Mutating an antibody against a Suillus DRBM domain

The target is a DRBM domain-containing protein from the fungus Suillus, possibly just one domain of it. Its site has a polar, arginine-rich stretch on one side and a partly hydrophobic patch on the other.

Target sequence: MSRYTIALNNHYQSRRRLHAVTWAEVQSGPPHALSWTMTCKVEGEVISTATANQKGVAKEEAARIACERLGIN

Starting antibody Fv: VH: QVQLVQSGAEVKKPGASVKVSCKASGYDLTKKIIHWVRQAPGQGLEWMGETTPFLSKPTYNEKFKGKATMTRDTSTSTAYMELSSLRSEDTAVYYCTIEGGGGKGLEYWGQGTLVTVSS VL: DIVMTQTPLSLSVTPGQPASISCRSSQSLVDISGDNLLEWYLQKPGQSPKLLIYKASNRASGVPDRFSGSGSGTGFTLKISRVEAEDVGVYYCFQLFGETPTFGGGTKLEIK

The predicted pose of the binder on its target:
Amino acid sequence: MSRYTIALNNHYQSRRRLHAVTWAEVQSGPPHALSWTMTCKVEGEVISTATANQKGVAKEEAARIACERLGIN
Amino acid sequence: QVQLVQSGAEVKKPGASVKVSCKASGYDLTKKIIHWVRQAPGQGLEWMGETTPFLSKPTYNEKFKGKATMTRDTSTSTAYMELSSLRSEDTAVYYCTIEGGGGKGLEYWGQGTLVTVSS
Amino acid sequence: DIVMTQTPLSLSVTPGQPASISCRSSQSLVDISGDNLLEWYLQKPGQSPKLLIYKASNRASGVPDRFSGSGSGTGFTLKISRVEAEDVGVYYCFQLFGETPTFGGGTKLEIK
């Protein structure tokens, strides 16, 4: 479940002293059908966003997209 | 098979600029982290910096900030490194290289571009 | 910066004999996943560097199995089980772990 999040963090923590990877989260929808939108930023630039019914799922999908876009395979 | 072809050797005078190009065949450079490495005559290898797909700013070795400017042209799948205010100590072979997937470091290398700075 | 120290600076080897090159880093190169982010490159005379070993012990594609890498943390070794004439050149260790990637100073291999 956290494969891409770990890969992304490992890449940036291994190469940078700064906390280059940051996350924004937005909860939306009615109380019985909440959704979570997670946005991945690297060095202040928005890289990816993903939405799911669970925050961890949204974060992992955003991380997957980020790894693809940043050439982290 | 990936081949990185760099622009040809240059002879420059102190104070001039040079722009080295690096083009891949068989590979989409716009999806890979690209590094630049230099080697002064008779010396070892020295990492200069990298560009990351999707990011607007390169990461430079502090030694080369202000000296080197690294860019990409996605429409031509070409990476560039410009060196400004050339001095004789900038004489070196400059390599572009592609970071490989799966933690393979600097997997593919260009043939190198000799830049000679002399009066 | 992480300082990479290679020994020896040069070695001269009779063909068919083994060779061993050492690299020490000033900091551990172990990442979050437990991998050692240490690489070995060979630069043959007049050529670009070529990746030999990544993650301390994995041979890159096309690299003969007489090359092997070992080590962890701060100490690493490249071994050539039987040196051949084509192995002549300068060997570099390299780390892509720290904030500034750095090469070792190089080890020149010659044939005796």

Numbering is sequential along each chain. All structures and effects reported here come from computer predictions of the complex, not from measurements.

At the start, heavy-chain CDR-H2 covers the target's Val42, Glu45, Ile47, Arg69 and Leu70, while CDR-H3 reaches Arg15 and Asn73. The light chain meets target Asn10, Gln13, Ser14 and Arg15. Each mutant is compared with the parent sequence, meaning the best design so far.

What does heavy-chain F54Q/L55H do? It causes a large predicted loss. In the parent sequence, Phe54 rests on target Ile47 and Arg69, and Leu55 on Val42, Glu45 and Leu70. The mutant cannot be placed reliably on the target, so its contacts are unknown, but two polar replacements probably suit this greasy patch poorly.

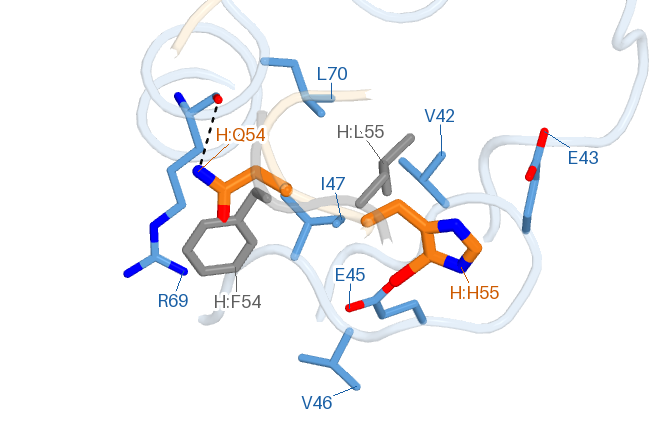
Heavy-chain F54Q/L55H near target Val42, Glu45, Ile47, Arg69 and Leu70, with old side chains gray, new ones orange and target residues blue. The close-ups each come from a single predicted structure, whose polar contacts are dashed; the discussion ignores those that don't recur across predictions.

How does heavy-chain L55P/T59N fare? The modelled interaction gets much weaker, and no dependable binding arrangement emerges. Thr59 has no lasting target contact to lose, which casts suspicion on exchanging the well-packed Leu55 for a backbone-restricting proline, though the two mutations are not separated.

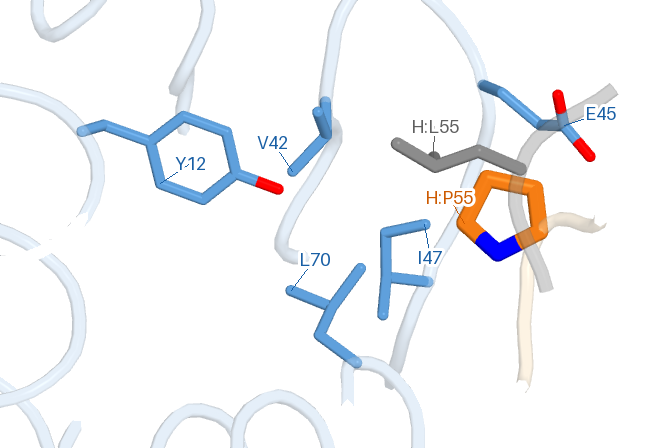
Heavy-chain L55P beside target Val42, Glu45 and Leu70.

What about light-chain I32S? The prediction is essentially unchanged. Ile32 lies against target Asn10 and Gln13, with a backbone hydrogen bond to Asn10. Serine hydrogen-bonds to both amides instead, while light-chain Asp31 loses hold of Asn10. The trades appear to cancel, and the parent sequence stays.

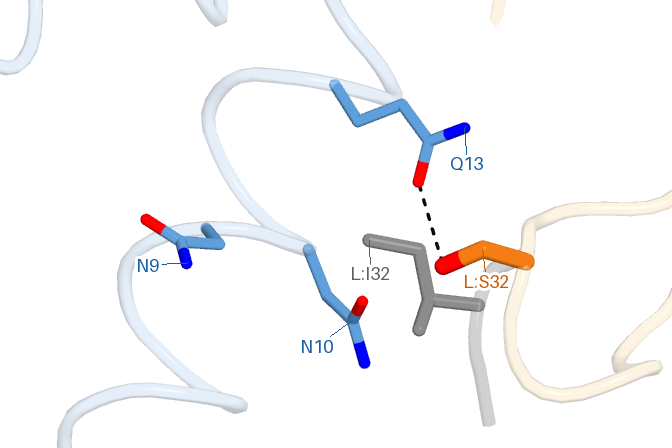
Light-chain I32S beside target Asn10 and Gln13.

What follows from heavy-chain E99G with light-chain E99T? The pair is computed to be unfavorable, and the mutant's placement is uncertain. Heavy-chain Glu99 forms a salt bridge with target Arg15, whereas light-chain Glu99 only grazes Arg15 and Arg16. Removing two negative charges beside these arginines plausibly explains the result.

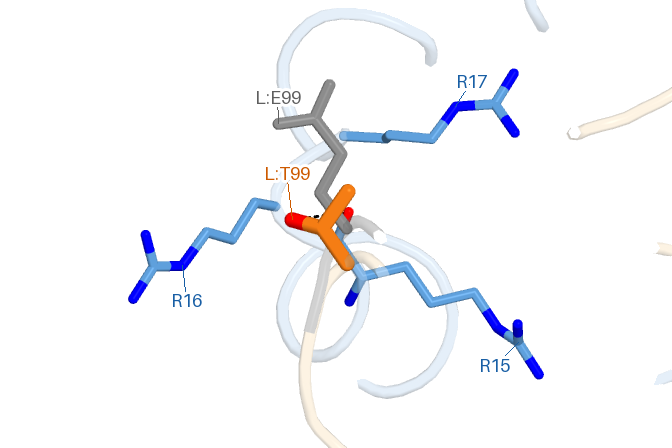
Light-chain E99T near target Arg15, Arg16 and Arg17.

Does light-chain L96V change anything? It yields neither a predicted gain nor a loss, so it is not kept. The shorter valine gives up leucine's packing on target Arg15 and just brushes Ser14. Light-chain Leu37 and Phe97 pick up contacts with Ser14 and Arg16, perhaps compensating for this and for lost bonds to Asn10.

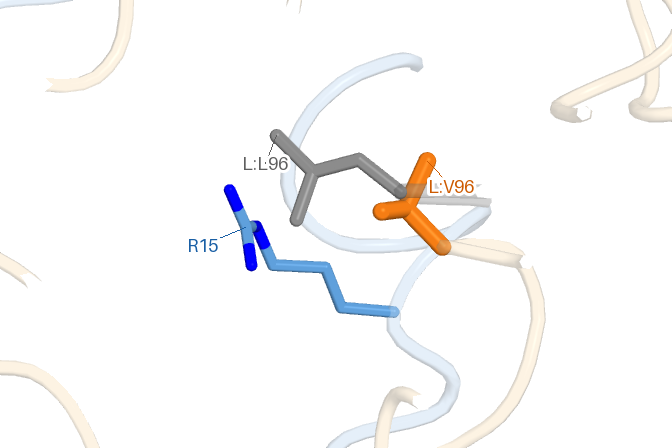
Light-chain L96V beside target Arg15.

How does heavy-chain T59I with light-chain I32F compare? This mutant brings a predicted gain and becomes the parent sequence. Ile59 reaches target Arg17, which threonine does not steadily touch. Phe32 trades Asn10 for Leu18, keeps packing on Gln13 and hydrogen-bonds to it through the backbone. Heavy-chain Gly102 also gains a backbone bond to target Ile72. Added nonpolar surface may help at either mutated position.

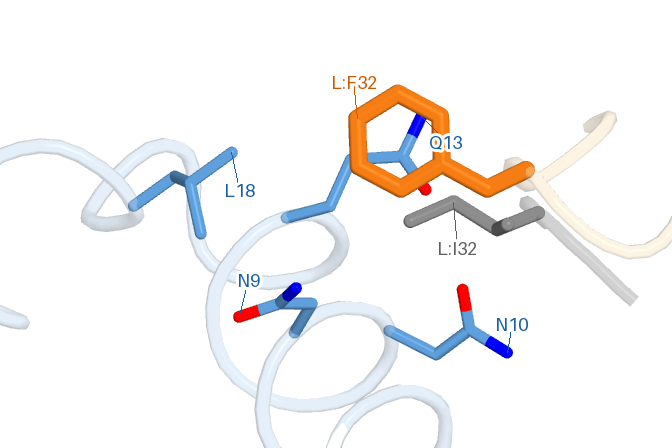
Light-chain I32F among target Asn10, Gln13 and Leu18.

What is the effect of heavy-chain P53L/G102R? The modelled interaction gets weaker. Leu53 loses proline's contact with target Leu70, and the neighboring Phe54 and Leu55 slip off Ile47 and Glu45. Arg102 retains the backbone bond to Ile72 but brings a positive charge near target Arg3. Lost packing and repulsion may together outweigh a new salt bridge from heavy-chain Lys31 to target Glu68.

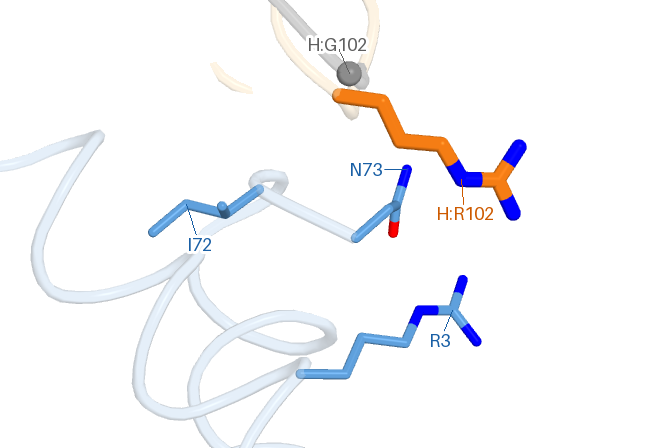
Heavy-chain G102R near target Arg3, Ile72 and Asn73.

And heavy-chain F54I with light-chain G98Y? A large predicted loss follows. Ile54 keeps target Ile47 but exchanges Arg69 for Leu70. Tyr98 leans on target Arg16 without glycine's backbone bond to Ser14, and hydrogen bonds from light-chain Gln27 to Arg16 and Phe32 to Gln13 disappear. Both sides of the interface shift, so either mutation could be responsible.

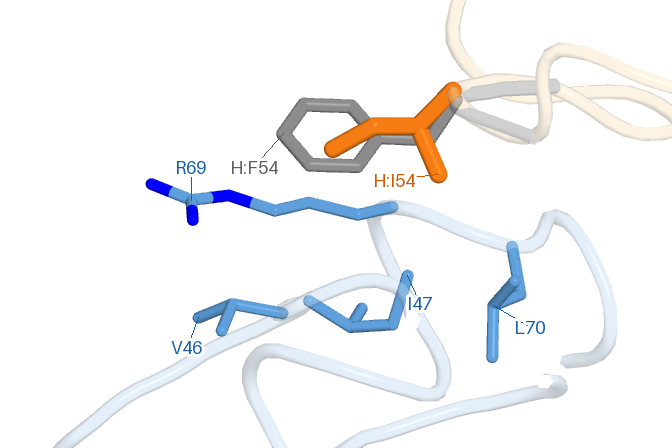
Heavy-chain F54I near target Ile47, Arg69 and Leu70.

What happens with heavy-chain F54A and light-chain L37N? The combination is computed to be favorable, and both mutations are carried forward. Ala54 still touches target Arg69 but no longer Ile47, while Asn37 drops leucine's faint contact with Ser14. Light-chain Phe97 regains a backbone bond with target Arg15. The contacts do not fully explain the gain, but an aromatic ring at heavy-chain position 54 is evidently dispensable.

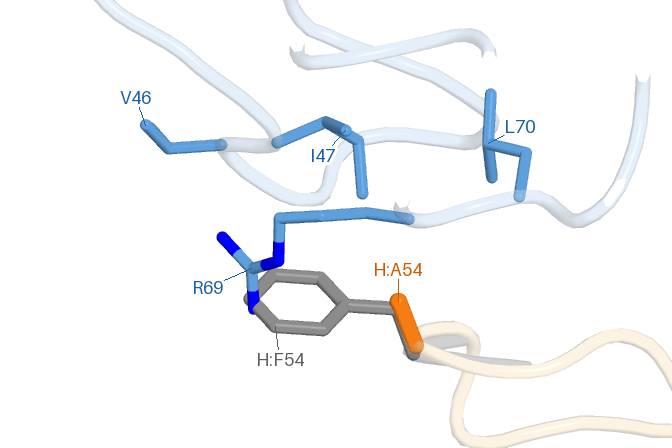
Heavy-chain F54A near target Ile47, Arg69 and Leu70.

Where does heavy-chain A54G/L55F lead? It makes the modelled interaction far weaker. Gly54 replaces packing on target Arg69 with a backbone hydrogen bond. Phe55 keeps Val42 and Glu45 but touches Glu43 in place of Leu70. Although heavy-chain Lys57 gains a salt bridge to Glu43, a more flexible loop and lost hydrophobic contact may cost more.

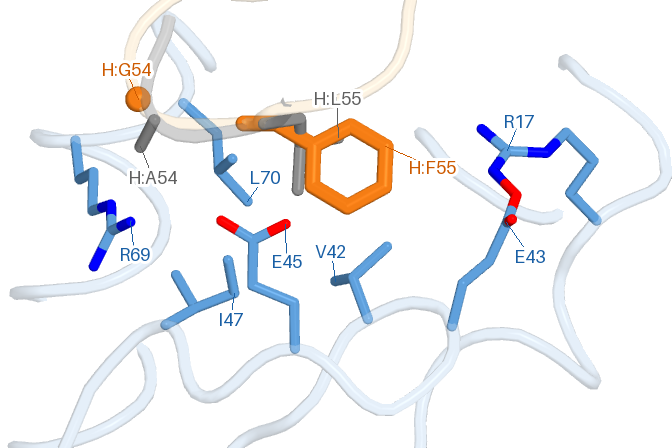
Heavy-chain A54G/L55F near target Val42, Glu43, Glu45, Arg69 and Leu70.

What does light-chain D31N do? It gives a predicted gain and joins the parent sequence. Asp31 sits against target Asn10, whereas Asn31 only skims Asn10 and Gln13, and light-chain Leu96 gains a backbone bond to Ser14. As the sole mutation, D31N earns the credit. Perhaps a neutral amide is easier to accommodate than a charge with no salt-bridge partner, letting the nearby loop settle.

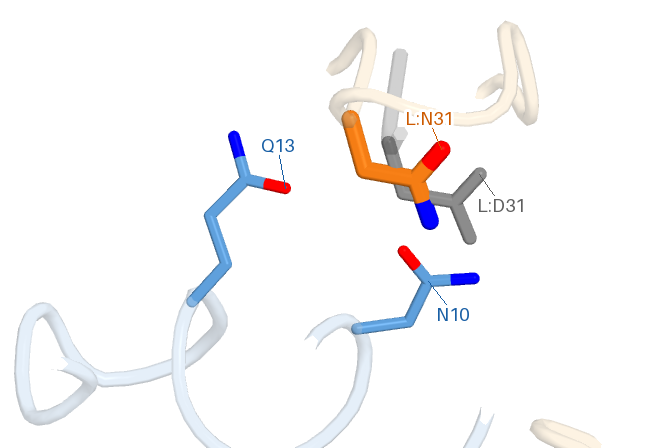
Light-chain D31N beside target Asn10 and Gln13.

How does light-chain F97T/E99D turn out? It is computed to be unfavorable. Phe97 spreads over target Gln13, Ser14 and Arg16 and bonds to the Arg15 backbone, while threonine makes only glancing contacts. Asp99 adds a backbone bond to Ser14 where glutamate hardly engages, and CDR-L1 gains contacts with Asn10 and Gln13. These apparently cannot make up for the missing ring and lost contacts elsewhere with Ser14, Arg15 and Arg16.

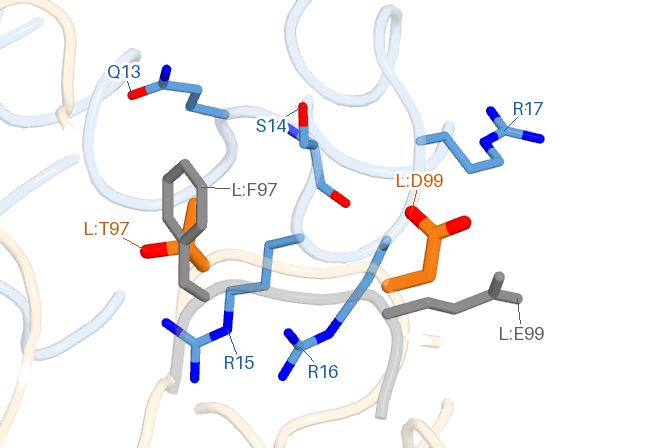
Light-chain F97T/E99D along target Gln13 to Arg17.

What comes of heavy-chain K31N/K32S? The result is a large predicted loss, which direct contacts do little to explain. Lys31 only grazes target Gly71, Asn31 lightly touches Glu68, Arg69 and Gly71, and neither residue at position 32 holds the target. Contacts with target Ser14, Arg15 and Ile72 vanish elsewhere, suggesting an indirect effect through loop shape or charge.

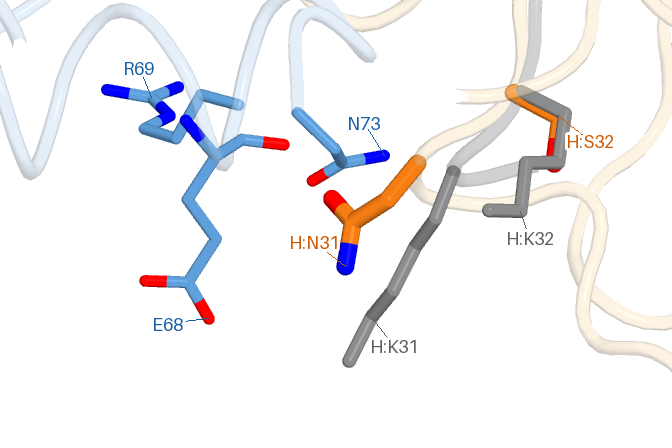
Heavy-chain K31N/K32S near target Glu68, Arg69 and Asn73.

What about light-chain L96V/G98Y? The modelled interaction weakens. Val96 loses leucine's backbone bond to target Ser14 and its packing on Arg15. Tyr98 again lies on Arg16, forfeiting glycine's backbone bond, now to Arg15. Light-chain Gln27 releases Arg16, though Asn37 gains a bond to Ser14. Since L96V alone is neutral in an earlier parent sequence, tyrosine is the likelier cause.

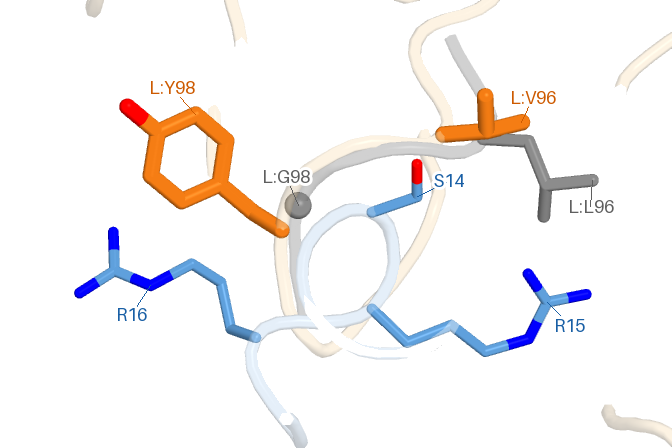
Light-chain L96V/G98Y beside target Ser14, Arg15 and Arg16.

How does heavy-chain L55H/E99D compare? It produces a predicted loss. His55 stays on target Val42 and hydrogen-bonds to Glu43 and Glu45, but leaves Leu70. Asp99 preserves the salt bridge to target Arg15, yet light-chain hydrogen bonds to Ser14, Arg15 and Arg16 disappear. The shorter acid may shift the antibody, or polar bonds may be a poor substitute for leucine's packing.

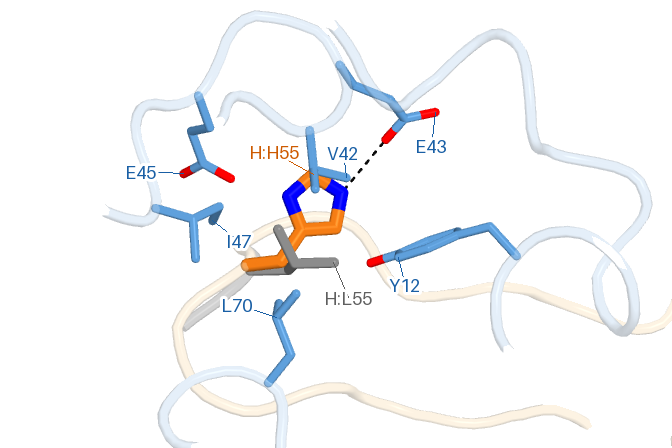
Heavy-chain L55H near target Val42, Glu43, Glu45 and Leu70.

What does light-chain L96P/F97Y do? It is computed to be unfavorable. Pro96 makes a backbone bond to target Arg15 but loses leucine's packing there and its bond to Ser14. Tyr97 keeps Gln13 and Ser14 and adds a hydrogen bond to Gln13, while giving up Arg16 and the Arg15 backbone. Either mutation could be disturbing the fit of CDR-L3.

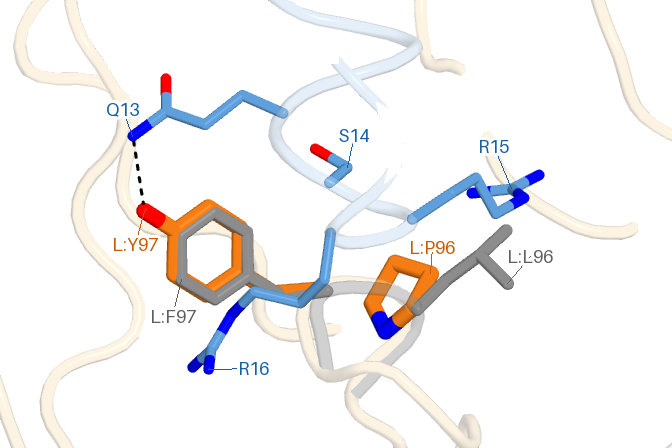
Light-chain L96P/F97Y along target Gln13 to Arg16.

The best design overall combines heavy-chain F54A/T59I with light-chain D31N/I32F/L37N. It shows a large predicted gain over the start, and its interface is modelled with confidence.

Final sequence: VH: QVQLVQSGAEVKKPGASVKVSCKASGYDLTKKIIHWVRQAPGQGLEWMGETTPALSKPIYNEKFKGKATMTRDTSTSTAYMELSSLRSEDTAVYYCTIEGGGGKGLEYWGQGTLVTVSS VL: DIVMTQTPLSLSVTPGQPASISCRSSQSLVNFSGDNNLEWYLQKPGQSPKLLIYKASNRASGVPDRFSGSGSGTGFTLKISRVEAEDVGVYYCFQLFGETPTFGGGTKLEIK

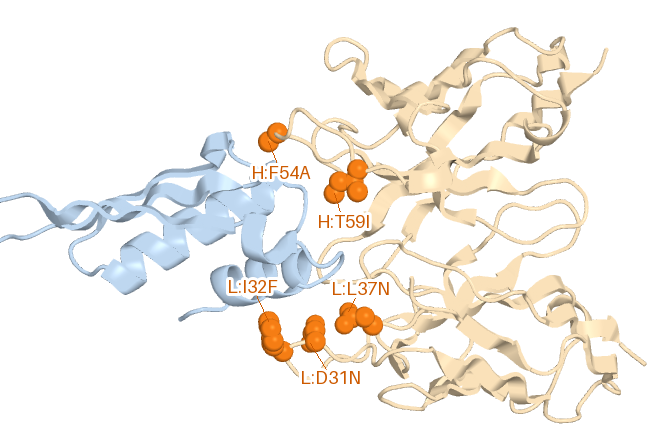
The final complex, with the target pale blue, the antibody pale orange and side chains that differ from the start as orange spheres.

What does this target want from a binder? Around target Arg15, the predictions favor acidic partners, with heavy-chain Glu50 and Glu99 both forming salt bridges. They also favor a close backbone fit along Ser14 and Arg15, supplied by light-chain Leu96, Phe97 and Gly98, with the phenylalanine ring covering Gln13, Ser14 and Arg16. Nearby, the favored light chain has neutral Asn31, Phe32 on Gln13, and polar Ser33 and Gln27 bonding to Asn10 and Arg16.

On the other side, the predictions favor compact nonpolar heavy-chain residues: Pro53 and Leu55 against target Leu70, Ala54 against Arg69, and Ile59 against Arg17. Heavy-chain Ser56 hydrogen-bonds to Glu45, and Gly102 pairs with the Ile72 backbone.

The computed results argue against histidine, proline or phenylalanine at heavy-chain position 55, tyrosine at light-chain position 98, positive charge near target Arg3, stripping the acids near Arg15, and replacing heavy-chain Lys31 and Lys32 together. These warnings come from paired mutations, so the share of each single mutation remains uncertain.